Interviewer: The target is the Act minimal PKS acyl carrier protein from Actinomycetes: MNITVDEIRRVIVASAGASESGVSDADFADTTFDALGYESLALMETATAIESEFGVLIPDELLFNARTPRELAELVRSAKEAAAA

The starting binder is a nanobody, numbered sequentially along its chain: EVQLLESGGGEVQPGGSLRLSCAASGFTFSKHLMSWYRQAPGKQREWVSIIVSETLTFYAESVKGRFTISRDNAKNTLYLQMSSLRAEDTAVYYCARYNFGPYARDEDEQLYWGQGTLVTVKP

Here is the predicted structure of the unmutated complex.
Amino acid sequence: MNITVDEIRRVIVASAGASESGVSDADFADTTFDALGYESLALMETATAIESEFGVLIPDELLFNARTPRELAELVRSAKEAAAA
Amino acid sequence: EVQLLESGGGEVQPGGSLRLSCAASGFTFSKHLMSWYRQAPGKQREWVSIIVSETLTFYAESVKGRFTISRDNAKNTLYLQMSSLRAEDTAVYYCARYNFGPYARDEDEQLYWGQGTLVTVKP
């Protein structure tokens, strides 16, 4: 399973809307959610969408430790692989 | 049967270092996210660290910069390297494996636990 930053972007935008931060697509993956303007509620809504689309339930304590889209993509990928094992 | 056995605890002076180990069996160790928790006397168990992948680890703020989680998949062993230890780090430390299935909403179904190893930081 290859869960990419682009898939995370799509799910975040669908769940919480586009970032108004002005951060380029090139910088998105490594910009913190705080700097992108996404708060805890937006991330929780994103996690719900992740569960629906990818079939993994991410505990809140892990979710809030993933500070950037790249970290979240890796967390979801690793959780998906662990769930399949 | 999933088994997790912690070792490496003991007494240490403030500022000292200690390395904890967790021997895992009964599952494909390399495919699972592994974590450390701790429980101080009279307190609730709290999360310490998780290793998500070779390149992604997370730490509780209280231990960030002092503790390092790692694993050796060939040896089915999880490690916690602790440094700059403080009295508030005194606790029983537990190795844990996360479950990420859609029915793992209950805490008992989210984690498998070891028996713990005691770390005591003394003056």
């Amino acid at each position: 399973m290859n869960i990419t930053v682009d898939e995370i972007r799509r799910v975040i935008v669908a769940s919480a809307g586009a970032s108004e931060s002005g951060v380029s697509d090139a910088d998105f993956a490594d910009t913190t959610f705080d700097a992108l303007g996404y708060e805890s509620l937006a991330l929780m809504e994103t996690a719900t969408a992740i569960e629906s689309e990818f079939g993994v339930l991410i505990p809140d304590e892990l979710l809030f430790n993933a500070r950037t889209p790249r970290e979240l993509a890796e967390l979801v990928r690793s959780a998906k692989e662990a769930a399949a094992a | 049967e999933v088994q997790l056995l912690e070792s490496g605890g003991g007494e240490v002076q403030p500022g000292g270092s200690l390395r904890l180990s967790c021997a895992a069996s009964g599952f494909t160790f390399s495919k699972h996210l592994m974590s450390w928790y701790r429980q101080a006397p009279g307190k609730q168990r709290e999360w310490v660290s998780i290793i998500v992948s070779e390149t992604l680890t997370f730490y509780a703020e209280s231990v960030k910069g002092r503790f390092t989680i790692s694993r050796d998949n060939a040896k089915n062993t999880l490690y916690l390297q602790m440094s700059s230890l403080r009295a508030e780090d005194t606790a029983v430390y537990y190795c844990a494996r996360y479950n990420f299935g859609p029915y793992a909403r209950d805490e008992d179904e989210q984690l498998y636990w070891g028996q713990g190893t005691l770390v005591t930081v003394k003056p």

Designer: Every structure and binding effect here is inferred by computation rather than observed.

Interviewer: If the binder carried L33V/I50L/R105S, would its binding get stronger?

Designer: No, it is predicted to weaken sharply. In the starting binder, L33 rests on target S78 and I50 on target L62, while R105 touches target L57 and forms a salt bridge with target E51. Serine cannot keep that charge pairing, but the variant has no reliable pose, and no single mutation can be blamed. The start remains the working design.

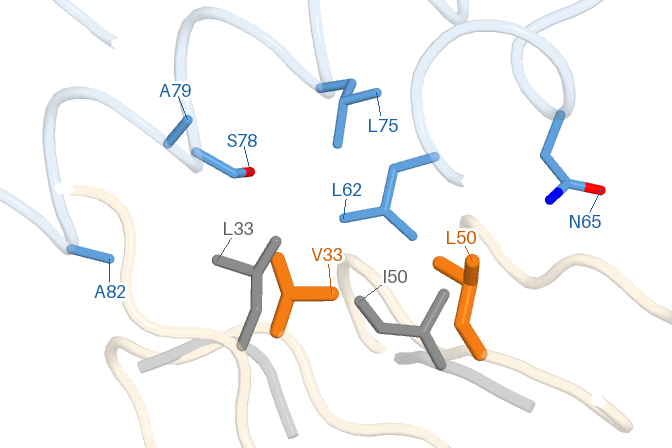
L33V/I50L near target L62 and S78, with old side chains gray, new ones orange and target residues blue. Here and below, any dashes link polar atoms that lie close in one sampled model; a bond that most other predictions lack is treated as absent in the text.

Interviewer: Describe the change in predicted affinity from F58L.

Designer: Predicted affinity rises. In CDR2, leucine lies against target N65 and A66 just as phenylalanine does, and binder framework residue W47 gains contact with target L62. The smaller side chain may let its neighbors settle closer. F58L joins the working design.

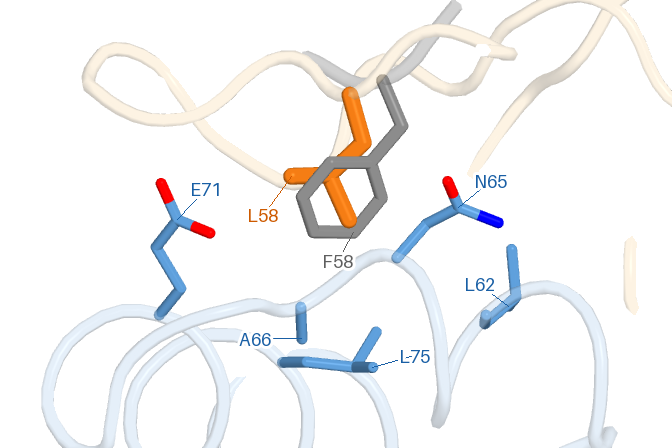
F58L beside target L62, N65 and A66.

Interviewer: Can I order V52H/L56Y/L58M without worrying about losing binding?

Designer: No, predicted binding drops steeply. The working design sets V52 against target E74 and L75, L56 against target E71 and E74, and L58 against target N65 and A66. Rings at 52 and 56 could crowd this aliphatic face, though the variant cannot be placed well enough to tell. It is set aside.

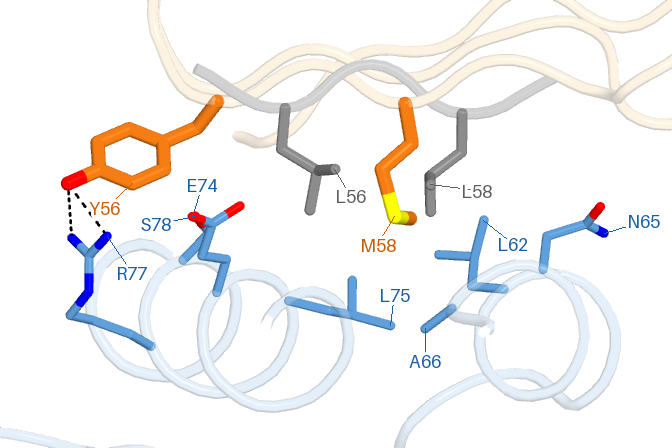
L56Y/L58M near target N65, A66 and E74.

Interviewer: Does L33F/T55S/Y98L improve binding?

Designer: No, it makes modelled binding much worse. Beforehand, binder L33 meets target S78, binder T55 only grazes target E74, and binder Y98 covers target P59 and L62. Removing a ring from that hydrophobic patch or adding one at 33 might be costly, but no trustworthy pose emerges. The working design stands.

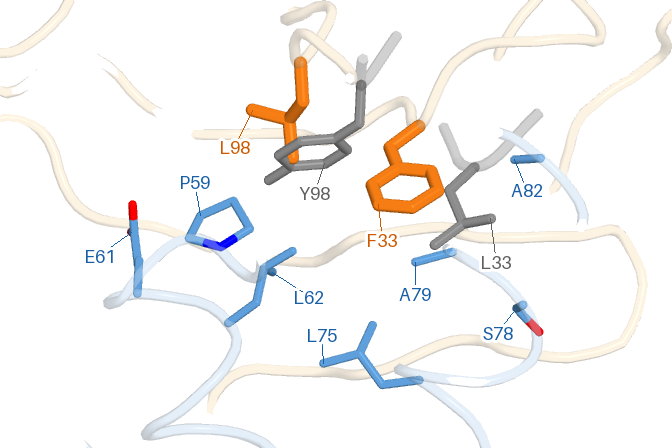
L33F/Y98L with target P59, L62 and S78.

Interviewer: If we introduce L33N, should we expect the binder to improve?

Designer: No, expect a large decline. Asparagine replaces leucine's packing against target S78 with a hydrogen bond, and the binder shifts. Its L56 and L58 reach target L75, but its K31 leaves target A85, and its V52 loses both target E74 and a backbone hydrogen bond to target S78. The new polar bond seems a poor trade, so L33 stays.

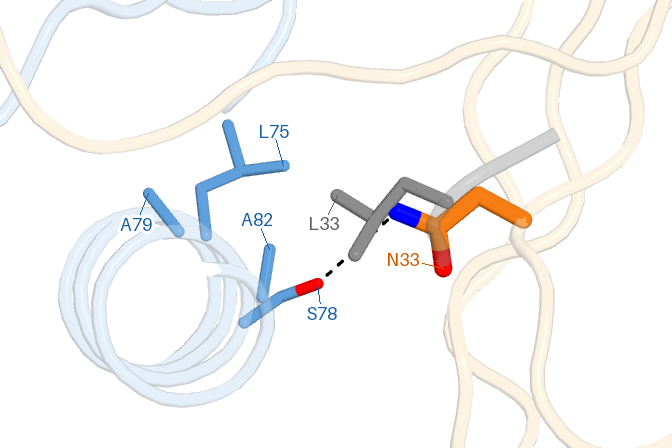
L33N beside target S78, A79 and A82.

Interviewer: I'm curious whether L33P/Q110R holds the target more firmly than the working design does.

Designer: Yes, more firmly in the prediction. Proline keeps the contact with target S78, and arginine brushes target L57, whereas glutamine has no steady partner. Binder H32 and F100 now meet target A82, and binder Y37 packs against target E61. Proline may stiffen CDR1 in a useful shape, but the two mutations' effects cannot be separated. Both are carried forward.

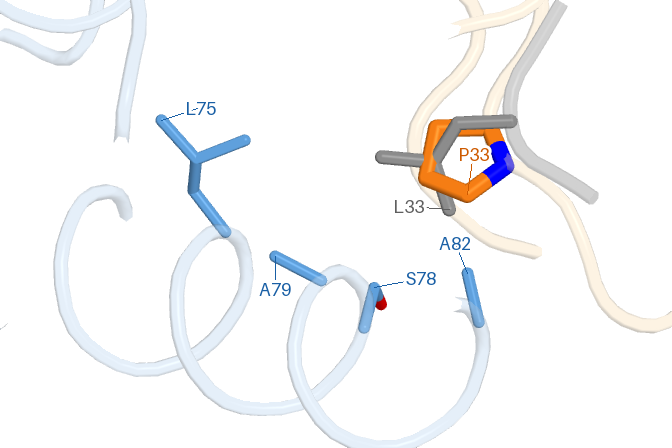
L33P beside target S78 and A82.

Interviewer: Would binding get stronger if the binder carried I50L?

Designer: No, it is predicted to weaken instead. Either isomer touches target L62, although binder S53 loses its packing against target E74. Isoleucine's branch near the backbone may fit better here, but the contacts do not clearly explain the loss. I50 stays.

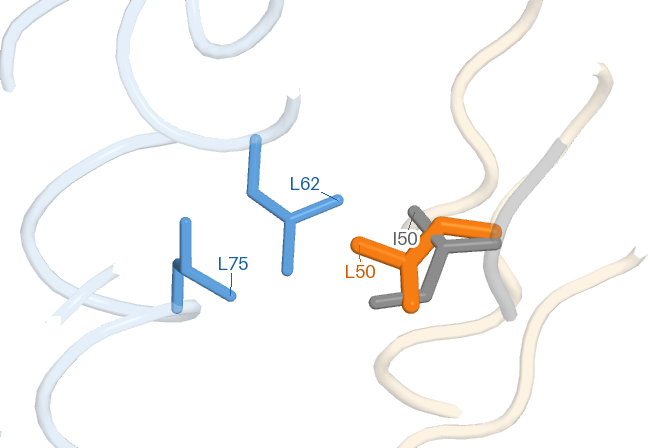
I50L near target L62 and L75.

Interviewer: What happens to predicted affinity with H32F/F100L?

Designer: It falls a long way. Binder F32 keeps histidine's contact with target A82 and adds A85. In CDR3, L100 retains the backbone hydrogen bond to target L57 and contact with target P59 and A79, but no longer reaches target L62 or A82. Leucine may underfill this hydrophobic site, though H32F could contribute. Neither is kept.

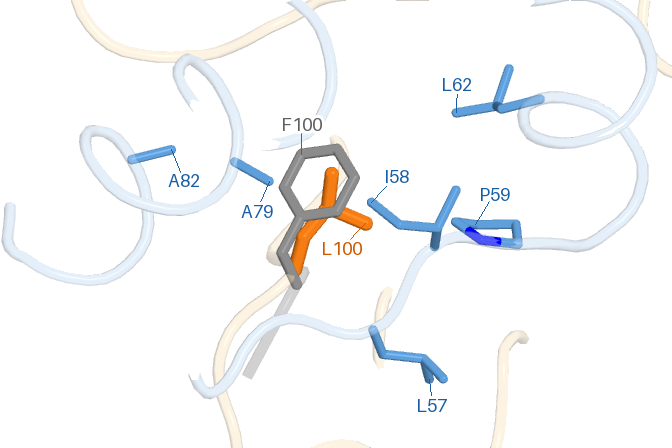
F100L among target P59, L62, A79 and A82.

Interviewer: Is F100W safe to order without losing binding?

Designer: Yes, binding is expected to hold steady. Tryptophan keeps the backbone bond to target L57 and the packing on target P59, L62 and A79, adding target V56 and I58 while giving up A82. The site appears to accept a larger ring with no net benefit, so the working design keeps F100.

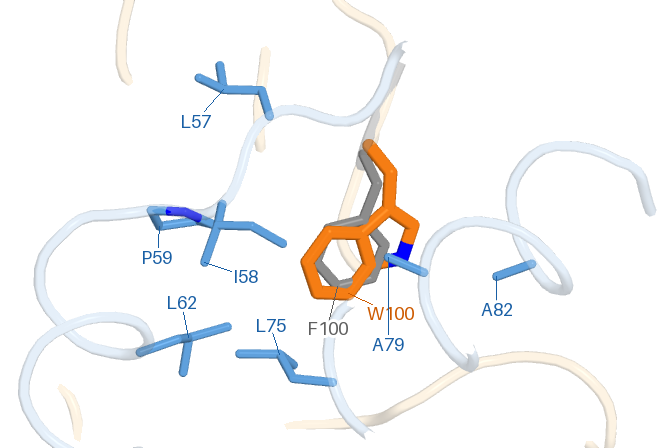
F100W among target I58, P59, L62 and A79.

Interviewer: Does I50V/V52K/L58Y improve binding?

Designer: No, computed binding is far worse, and the variant has no dependable pose. It shortens the side chain facing target L62, puts a charge where valine meets target E74 and L75, and returns a ring beside target N65 and A66. Lysine might pair with the glutamate, but burying it beside leucine could cost more. The cause is unresolved, and the working design stands.

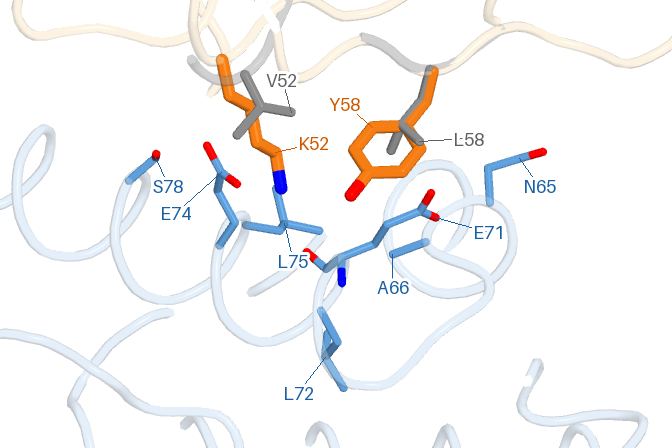
V52K/L58Y laid onto the working design's pose, near target N65, A66, E74 and L75.

Interviewer: Should we expect an improvement from H32F/V52I/F100L?

Designer: No, expect a steep decline. Binder residue 32 loses steady contact altogether. Binder I52 keeps target L75 and gains a backbone hydrogen bond to target S78, but leaves target E74. Binder L100 loses target L62 and A82, along with the backbone bond to target L57. All three CDRs seem to loosen, and nothing is carried forward.

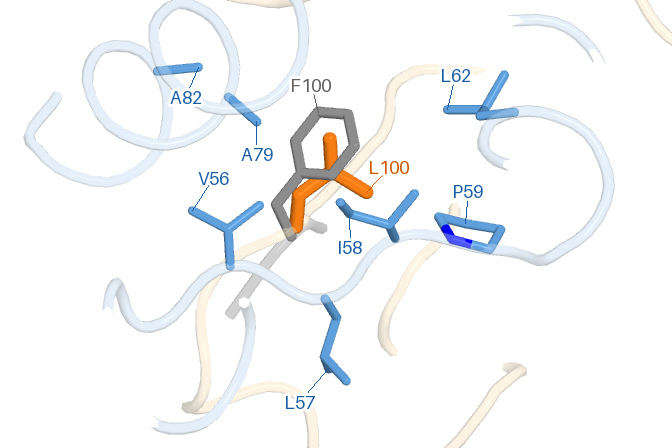
F100L with target L57, P59, L62 and A79.

Interviewer: I wonder whether S53D/F100Y/G101A leaves the target more firmly bound.

Designer: No, much less firmly, as modelled. Binder S53 hydrogen-bonds to target E74; aspartate puts a negative charge beside that glutamate, and the repulsion may outweigh its new salt bridge to target R77. Tyrosine at 100 also loses target L62, and alanine at 101 loses glycine's light touch on target G55 and L57. Any of these could matter, and none is kept.

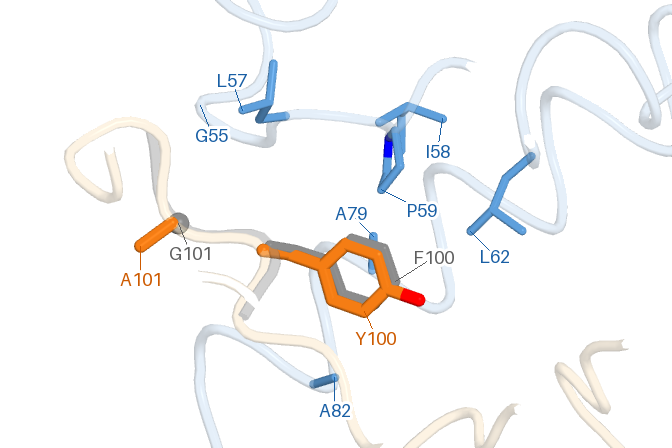
F100Y/G101A near target G55, L57, P59 and L62.

Interviewer: If the binder carried K31V/L56N/F100Y, would it bind more strongly?

Designer: No, it is predicted to weaken greatly, with no convincing placement on the target. The original side chains contact target A85 from position 31, target E71 and E74 from 56, and the hydrophobic site around target L62 from 100. An amide and a hydroxyl may be awkward in those last two settings, but that is conjecture. The working design is unchanged.

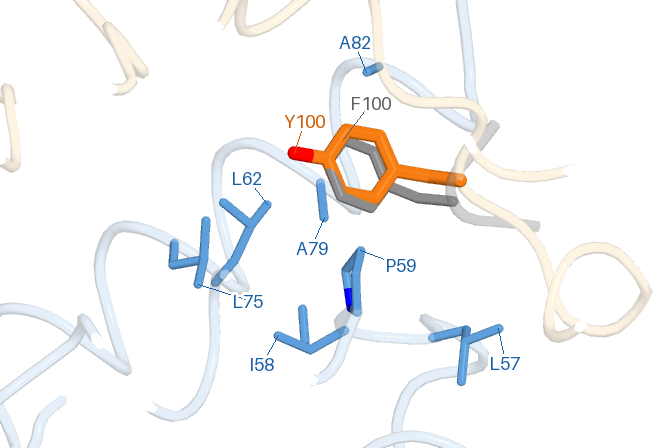
F100Y among target P59, L62, L75 and A79.

Interviewer: Describe how G101L changes predicted affinity.

Designer: It holds steady. Glycine skims target G55 and L57, whereas leucine leans on target A83, and binder P102 gains target E51. There seems to be room for a side chain, yet the added contacts bring no clear advantage. The working design keeps G101.

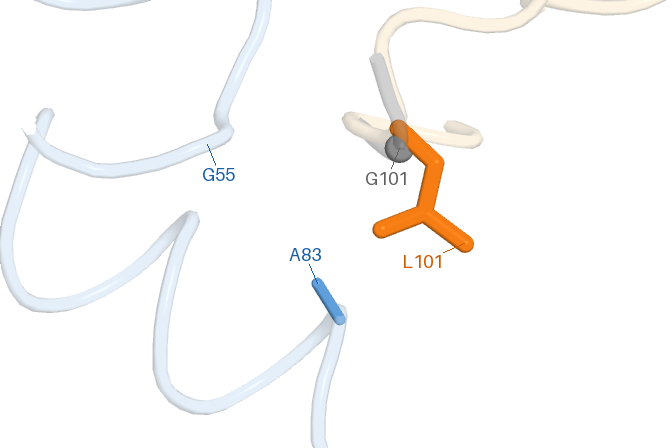
G101L with target G55 and A83.

Interviewer: Can I order F100W/G101L/Y103D without risking a loss of binding?

Designer: Yes, binding is predicted to improve. Binder W100 keeps the backbone bond to target L57 and packs against target I58, P59, L62, L75 and A79, gaining I58 and L75 while leaving A82. Binder L101 grazes target L57 and A83, and binder P102 gains target E51. Position 103 has no steady contact before or after.

F100W and G101L are each neutral alone, so they may cooperate, or Y103D may act indirectly. The contacts cannot settle which. All three enter the working design.

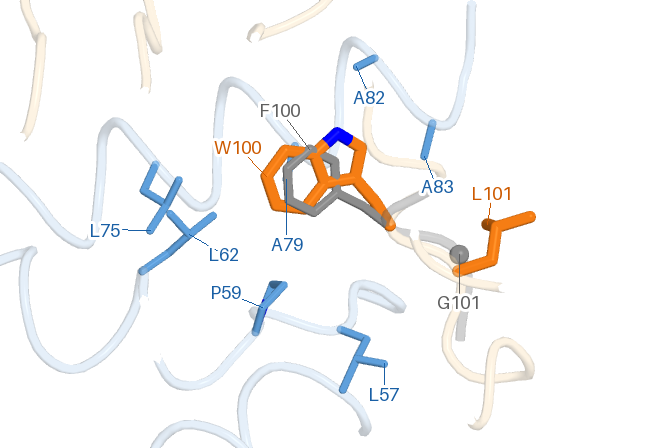
F100W/G101L among target L57, L62, L75 and A83.

Interviewer: Does P33H improve binding?

Designer: No, it makes predicted binding worse. Histidine keeps the packing against target S78 and adds a hydrogen bond to it, but binder K31 and H32 come away from target A85 and A82. As with asparagine, a bond to this serine seems to come at the expense of neighboring contacts. P33 stays.

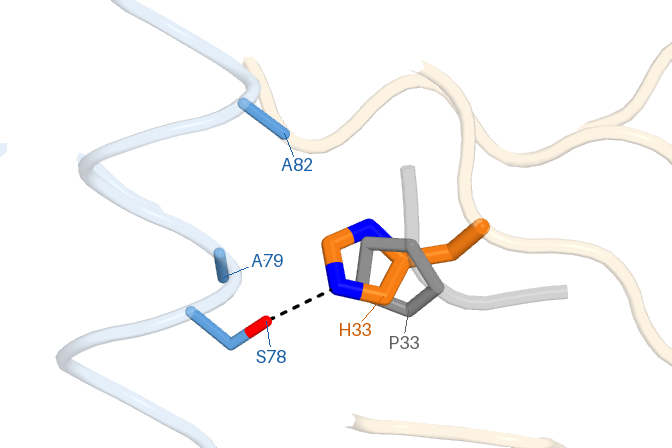
P33H beside target S78, A79 and A82.

Interviewer: If we introduce W100I/P102R, should we expect a better binder?

Designer: No, expect a large decline. Binder R102 keeps proline's contacts with target E51 and G55 and adds a backbone hydrogen bond to G55. Binder I100 keeps the bond to target L57 and gains target V56, but loses target I58, L62 and L75. The missing ring is a plausible cause, though it is not isolated. Neither mutation is kept.

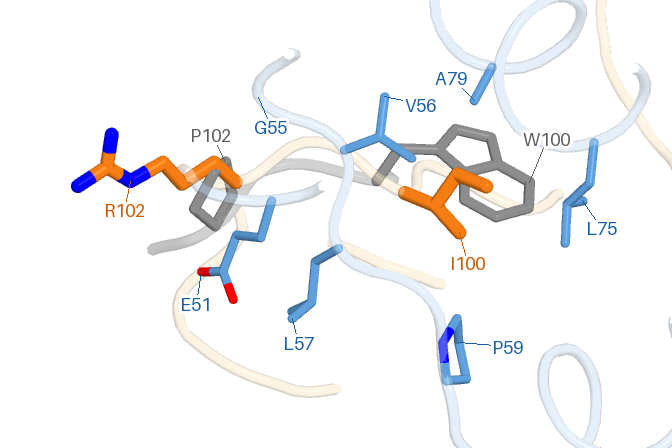
W100I/P102R near target E51, G55, L57 and P59.

Interviewer: I'm curious whether P33A/V52A grips the target more firmly than the working design does.

Designer: No, far less firmly by prediction. Binder A33 hardly reaches target S78. Binder A52 makes a backbone hydrogen bond to that serine but loses valine's packing on target E74 and L75, and binder S53 loses its hydrogen bond to target E74. The alanines are probably too small to support this face. The working design stands.

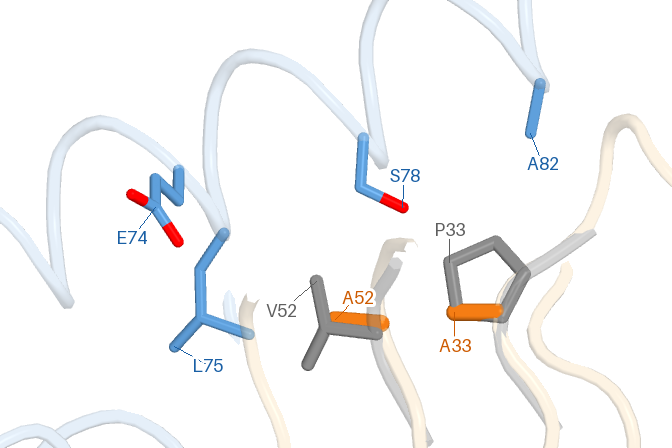
P33A/V52A beside target E74, L75 and S78.

Interviewer: Which design comes out best overall?

Designer: The one carrying L33P/F58L/F100W/G101L/Y103D/Q110R. It is predicted to bind far better than the start, and its interface is modelled with confidence.

Its sequence is: EVQLLESGGGEVQPGGSLRLSCAASGFTFSKHPMSWYRQAPGKQREWVSIIVSETLTLYAESVKGRFTISRDNAKNTLYLQMSSLRAEDTAVYYCARYNWLPDARDEDERLYWGQGTLVTVKP

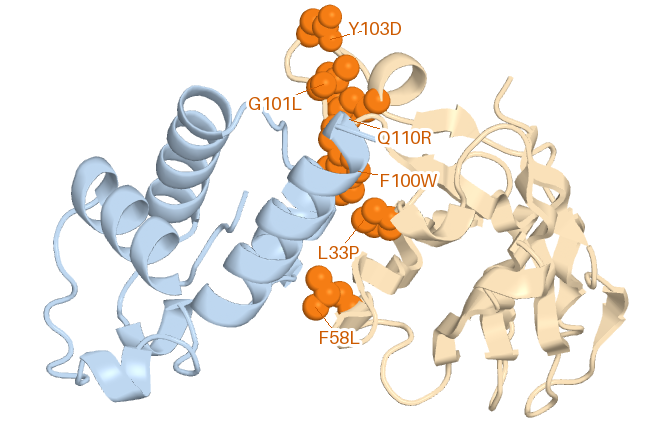
The final complex, with the target pale blue, the binder pale orange and side chains that differ from the start as orange spheres.

Interviewer: What does this target want from a binder?

Designer: The predictions favor a large, mostly nonpolar ring at binder position 100, phenylalanine or tryptophan, reaching target P59, L62 and A79 while its backbone pairs with target L57. Tryptophan comes out ahead only in the company of binder L101 and D103. Nearby, binder W47, I50 and Y98 surround target L62, and binder Y37 hydrogen-bonds to target E61.

In CDR2, they favor moderate aliphatic side chains: isoleucine over leucine at 50, valine at 52, and leucine at 56 and 58, with a neutral serine at 53 bonding to target E74. In CDR1, they favor a compact proline at 33 against target S78, although its gain is shared with Q110R.

They disfavor asparagine or histidine at 33, despite the hydrogen bond each offers. On the weaker evidence of combined mutations, they also disfavor leucine, isoleucine or tyrosine at 100, an acid at 53, and resizing or charging position 52. Overall, they favor preserving close packing across the loops over adding an isolated polar bond.